# Side-chain substitutions in a nanobody against a bacterial antibiotic biosynthesis monooxygenase

The target was a bacterial antibiotic biosynthesis monooxygenase.

Target sequence: MTVITAVLEAHPGREAELETELRKLVAQVAQEPGALEYTLHRAPDHASRFYFYERYRDQAAVDAHWATPYFKHFLDCVPELCATPPVVKFYESLSAIHEHRRA

Starting nanobody, numbered sequentially along the chain: QVQLVESGGGLVQAGGSLRLSCAASGFTGRIYAVHWYRQAPGKEREWVAAILIRIDFKHYADSVKGRFTISRDNAKNTVYLQMNSLKPEDTAVYYCNVEAINDRNVSGEYWGQGTQVTVSS

Predicted complex (target, then binder):
Amino acid sequence: MTVITAVLEAHPGREAELETELRKLVAQVAQEPGALEYTLHRAPDHASRFYFYERYRDQAAVDAHWATPYFKHFLDCVPELCATPPVVKFYESLSAIHEHRRA
Amino acid sequence: QVQLVESGGGLVQAGGSLRLSCAASGFTGRIYAVHWYRQAPGKEREWVAAILIRIDFKHYADSVKGRFTISRDNAKNTVYLQMNSLKPEDTAVYYCNVEAINDRNVSGEYWGQGTQVTVSS
């Protein structure tokens, strides 16, 4: 299990365009069998800041994600849309709850 | 023990070129990304360039795009910053920043001591 976080900061005035590209990326990642969670967030007090929480089955799943044409296309857009490079961190999961199921 | 050895800084005339190196050793896992930052006297540190090692993806600040090139030596844990068409505004201490993943898939961040680049007019 591999956990990744990513923070993206839009250029001023490019926030809506960055969000559009990020939502497209999420839709594509939904098709990856090794991607277990891929959740896009926006900071409520900082309209230019977006945050991903990502979980993958293993490192091979991460490598497969990074190798996709749509991810490489998104990375090519980053210099125009983002004020700074994306900040990516890796984590090991230590403890979690299970989502409550609806009967 | 993780070690970062930066080299290649110096004094150069405007329009000239320099090649910086960041050699990394002592990592027990994998290097994920290498960044170059710079800091001029009295200014905040600014990001310059990055390479994502595993996919050879390169990203540059607008101020250096087309003039600087980041690259790596596959045989060594060494990343280079080729700086061409240097301007006096490029004068700064340049820092290497390494992001690595240890044996337990946990991220670590490491900084070099910096190398001075001085561009004279």

All structures and outcomes were computed, and none was measured experimentally.

## The base of CDR3

The first step was A100S, and its predicted outcome for target engagement was an improvement. Neither alanine nor serine kept a steady contact with the target, but binder W47 now reached target T84, and binder H59 reached target C82 and T84. The benefit was presumably indirect, perhaps through a shift in how the nanobody sat. This variant became the running best.

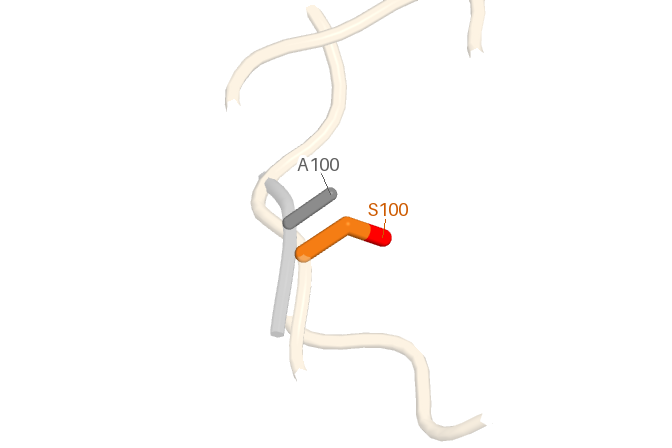
A100S, with the old side chain gray and the new one orange; target residues, blue in close-ups, are too distant to appear here. Dashes in these pictures mark polar contacts in a single prediction; the discussion ignores those that don't recur across predictions.

Next came E99D: a probable wash for modelled binding. Aspartate is shorter than glutamate but still formed the salt bridge with target K89, suggesting that either acid could span the gap. Binder V106 also gained contact with target E92, yet the running best stayed as it was.

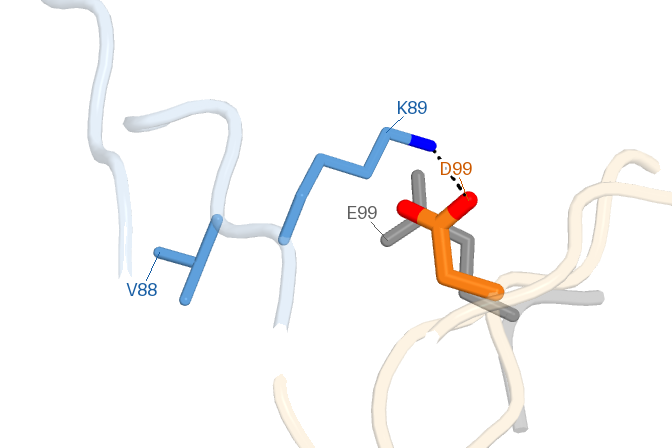
E99D beside target V88 and K89.

## CDR2, CDR1 and their neighbors

The F57A change seemed to hurt predicted binding badly and was dropped. Binder F57, in CDR2, had rested against target L75, V78, P79 and P85, a largely helical, nonpolar patch. With alanine, the nanobody could not be placed reliably, probably because a methyl group covers so little of that surface.

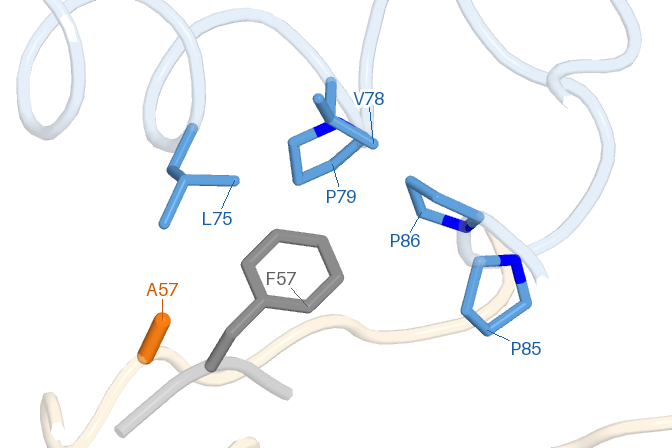
F57A with target L75, V78, P79, P85 and P86.

Computed binding after R30T was on par with that of the running best. The CDR1 arginine had only grazed target Q59, and threonine made no lasting contact, so there was apparently little to lose. Binder I55 picked up target F71 without evident benefit, and R30 stayed.

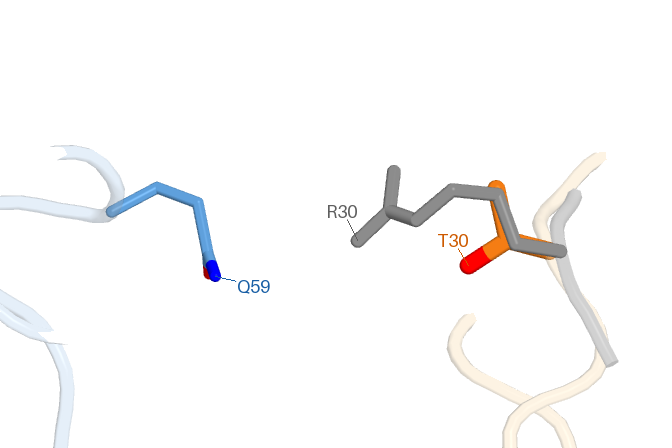
R30T near target Q59.

Against the running best, H59F was predicted to make the nanobody a poorer binder. The CDR2 histidine had touched target V78, P79, C82, T84 and P85 and hydrogen-bonded to the C82 backbone. Phenylalanine kept only P79, T84 and P85, while binder W47 lost target T84. A ring without nitrogen cannot supply that hydrogen bond, which may explain the loss. Histidine was retained.

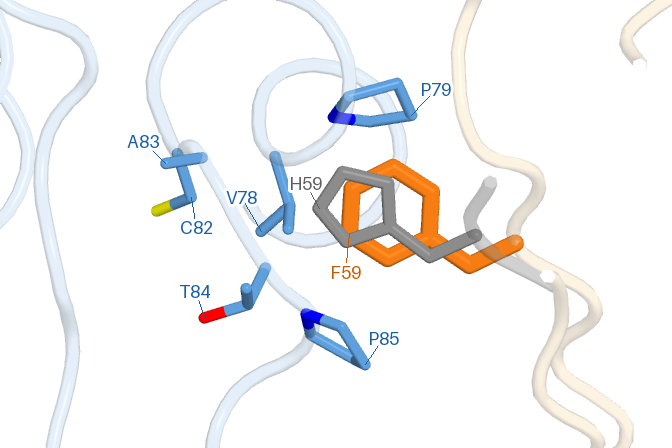
H59F among target V78, P79, C82, T84 and P85.

After Y32R + V106P, the model showed a large loss in affinity, and neither substitution was kept. Binder Y32, in CDR1, had lain against target strand residues V88 and F90, whereas V106, in CDR3, had only brushed target F90 and E92. The variant had no dependable binding arrangement. A charge beside nonpolar residues or a proline constraint in the loop could have been responsible, but this step did not separate them.

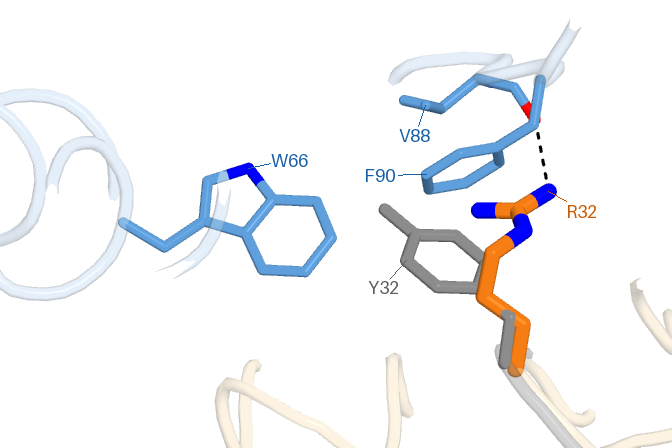
Y32R with target W66, V88 and F90.

## The target's strand and the helix bearing Q59, D63 and W66

For I101T, the predicted outcome was a large improvement in engagement. Threonine preserved this CDR3 position's contact with target F90, while binder I55 gained target F71 and binder V106 gained target E92. A smaller, more polar branched side chain may have let the loop settle better. However, both added contacts had appeared in earlier neutral steps, so they did not explain the size of the gain. I101T joined A100S in the running best.

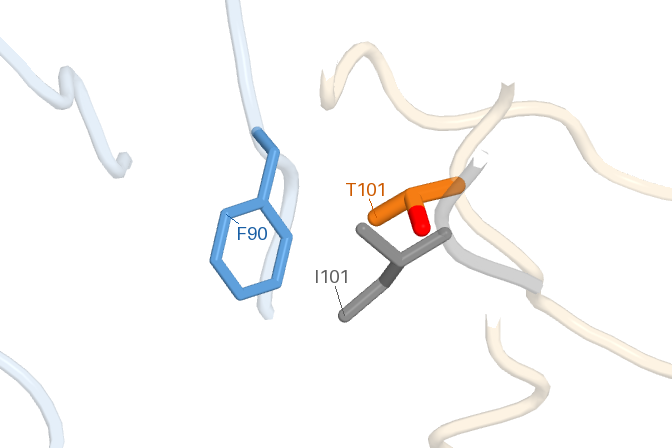
I101T next to target F90.

Then came N105G: a probable impairment of modelled binding. The CDR3 asparagine had hydrogen-bonded to target Q59, whereas glycine merely skimmed target F90 and Y91. Losing that bond, and perhaps loosening the loop, plausibly accounted for the result. N105 remained.

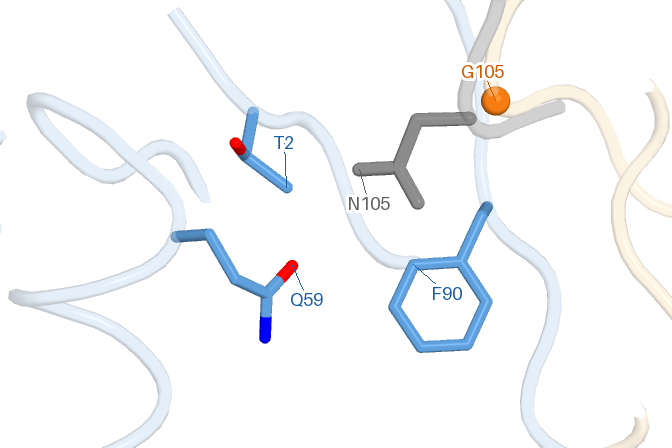
N105G with target T2, Q59 and F90.

The R54P change seemed to do little to predicted binding and was not adopted. The CDR2 arginine had formed a salt bridge with target D63 and leaned on target W66, and proline kept only the W66 contact. The bridge may have contributed little, or proline's rigidity may have offset its loss.

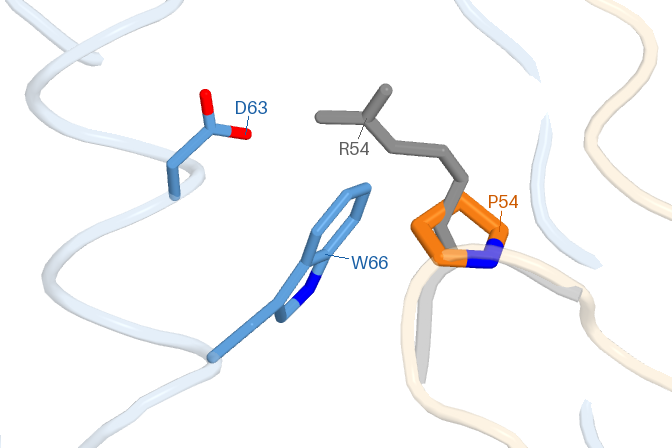
R54P beside target D63 and W66.

Modelled binding after Y32T was worse than that of the running best, so tyrosine stayed. It had covered target V88 and F90 and hydrogen-bonded to the V88 backbone, while threonine scarcely reached F90. Both residues carry a hydroxyl, but the site seemed to need tyrosine's length and aromatic surface as well.

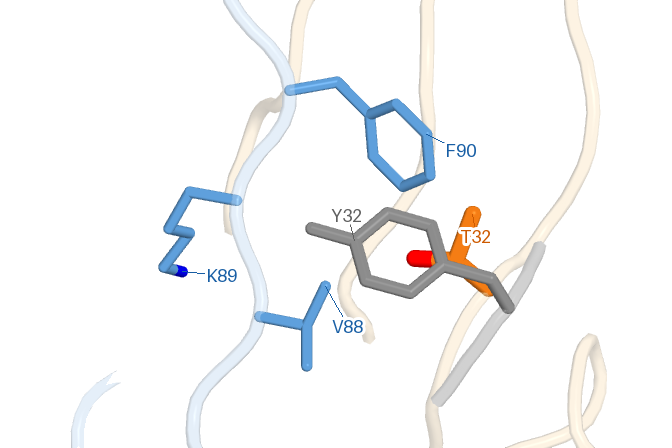
Y32T along target V88, K89 and F90.

S107N was predicted to leave the nanobody a poorer binder than the running best. In CDR3, asparagine still touched target K89 and F90 and hydrogen-bonded to the F90 backbone, but serine's additional backbone-to-backbone bond with F90 disappeared. So did the polar links from binder Y32, E99 and N105 to target V88, K89 and Q59, respectively, although N105 gained contact with target F90. The larger residue probably disturbed the loop's alignment along the strand, and it was discarded.

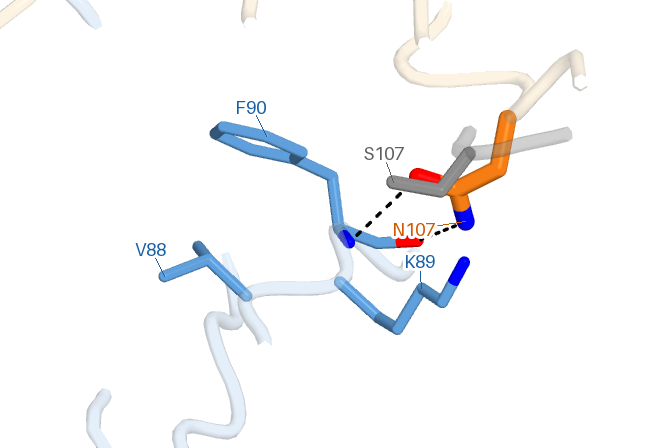
S107N against target V88, K89 and F90.

After I55V + S107N, the binder showed a large loss in computed affinity, and the pair was set aside. In CDR2, valine kept isoleucine's contacts with target W66 and L75 but lost F71. Binder N107 again lacked the main-chain bond to target F90. Binder N105 lost its bond to target Q59, and target E92 lost both a salt bridge with binder R104 and contact with binder V106. The drop exceeded that for S107N alone, suggesting that valine added harm in this combination.

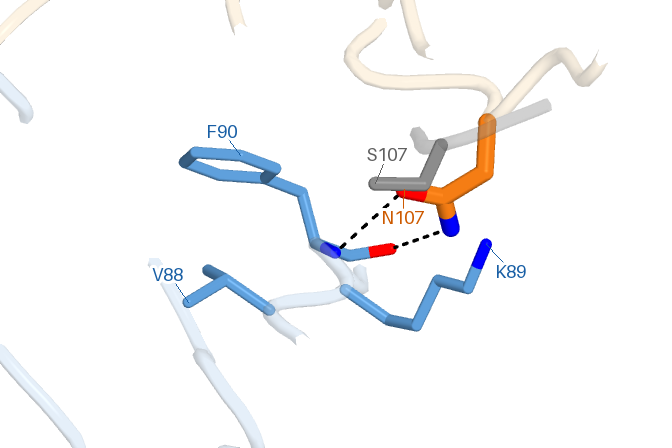
S107N from the paired substitution, with target V88, K89 and F90.

## CDR2 and the surface around target P85

The predicted outcome of L52F + I55T was improved engagement. Binder L52 had only just reached target P85 and P86, whereas phenylalanine sat against both and extended to target V88. Binder T55 kept target W66 and L75 but gave up F71, as valine had. Fuller coverage by the aromatic ring was a plausible cause, but neither substitution was tested alone. Both entered the running best.

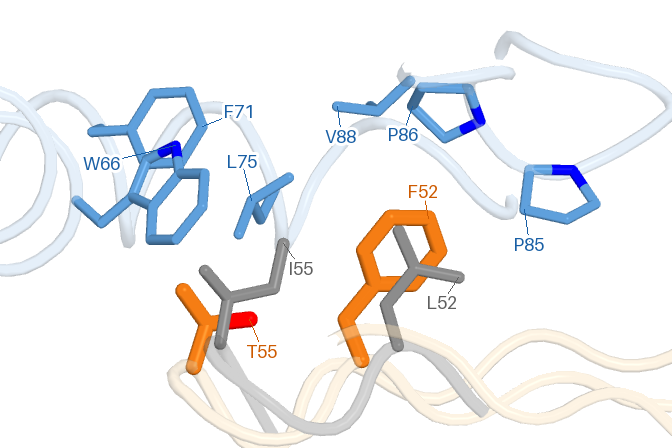
L52F + I55T with target W66, F71, L75, P85, P86 and V88.

Next was R30F + F57P: a probable severe impairment of modelled binding. Binder R30 had by now settled against target Q59, and binder F57 against target L75, V78, P79 and P86. The variant gave no trustworthy complex and was dropped. Given the F57A result, removal of the ring at 57 was the likelier cause, though R30F could have contributed.

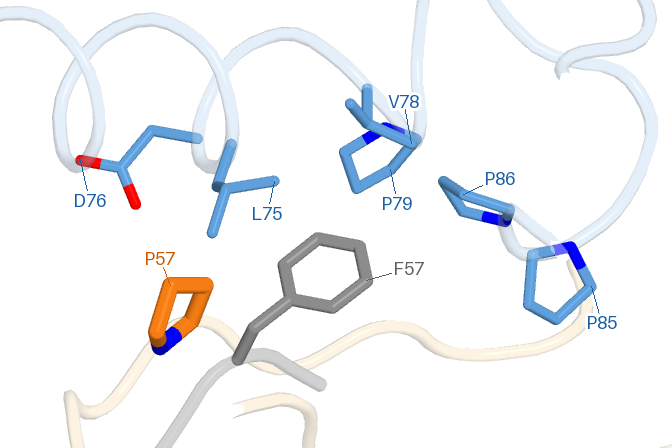
F57P facing target L75, V78, P79, P85 and P86.

The H59N change seemed to hurt predicted binding greatly and was rejected. Asparagine touched only target P79, giving up histidine's contacts with C82, T84 and P85 and its bond to the C82 backbone. Binder F52 also lost target P85. Together with H59F, this suggested that neither polarity nor a ring sufficed alone, and that histidine suited the site by offering both.

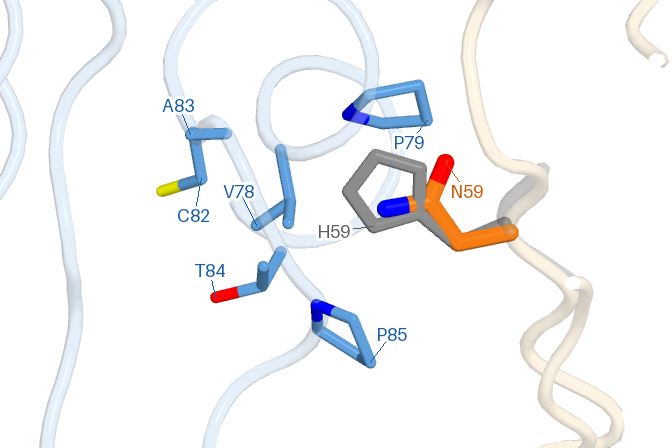
H59N near target P79, C82, T84 and P85.

## The ends of CDR3 and CDR2

Expected binding after G108E was level with that of the running best. Neither glycine nor glutamate held a steady target contact at this CDR3 position, so the added charge apparently had no partner. Glycine was kept.

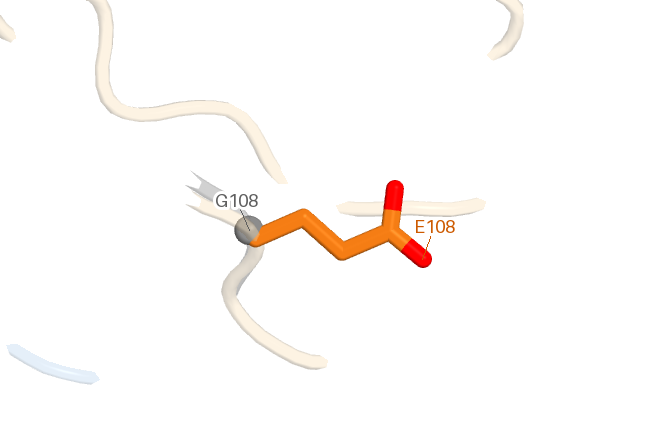
G108E, with no target residue near enough to draw.

Against the running best, E109D was predicted to leave binding essentially unchanged. Neither acid engaged the target consistently, which probably explained why shortening the side chain mattered so little. The substitution was not carried forward.

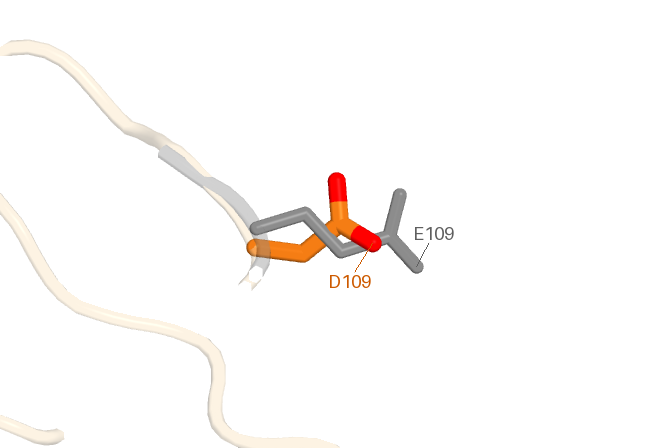
E109D, with no target residue within drawing distance.

After H59R + E99R, predicted affinity fell far below that of the running best, and both were discarded. No reliable placement of the nanobody emerged. One arginine replaced the histidine bonded to the target C82 backbone, and the other put a positive charge where glutamate had paired with target K89. Poor fit, charge repulsion or both could have been at work.

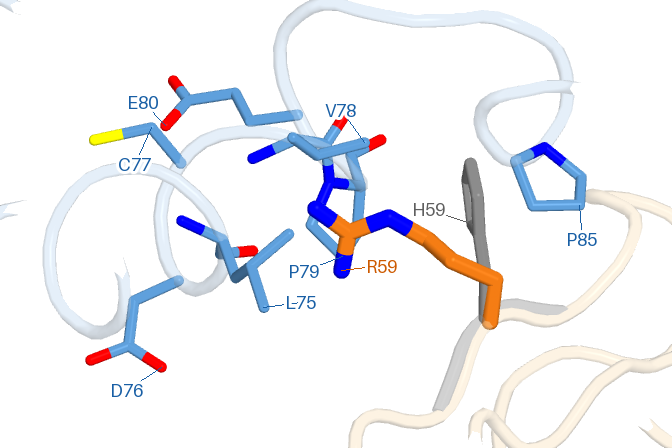
H59R, laid onto the earlier design's pose, with target L75 through E80 and P85.

The computed outcome of F57I was a large loss of engagement, so phenylalanine stayed. Isoleucine retained target L75 but missed V78, P79 and P86, and binder F52 lost target V88. With alanine also faring badly, as had proline in a pair, the patch appeared to need a broad, flat ring more than hydrophobicity alone.

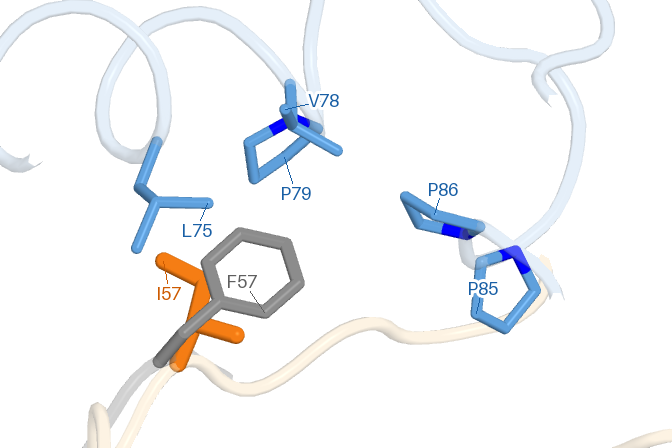
F57I beside target L75, V78, P79, P85 and P86.

## The whole interface

The overall best design carried L52F + I55T + A100S + I101T. It was predicted to bind far better than the starting nanobody, with a confidently modelled interface.

Final sequence: QVQLVESGGGLVQAGGSLRLSCAASGFTGRIYAVHWYRQAPGKEREWVAAIFIRTDFKHYADSVKGRFTISRDNAKNTVYLQMNSLKPEDTAVYYCNVESTNDRNVSGEYWGQGTQVTVSS

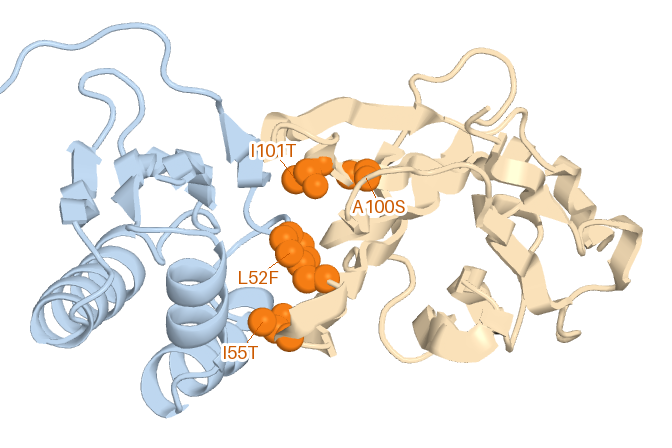
The final complex, with the target pale blue, the binder pale orange and side chains that differ from the start as orange spheres.

On the target surface from L75 to P86, the predictions favored rings from binder CDR2: phenylalanine at 57, a hydrogen-bonding histidine at 59, and phenylalanine at 52 together with threonine at 55. Along target V88 to F90, they favored binder Y32, a small serine at 107 that preserved backbone pairing, threonine at 101, and either acid at 99 opposite target K89. They also favored binder N105 for its bond to target Q59, and serine at 100 despite its lack of direct contact.

Binder positions 30, 54, 108 and 109 tolerated the single substitutions tried. The predictions argued against removing the rings at binder 32 and 57, replacing histidine at 59, stripping the side chain from 105 or enlarging 107.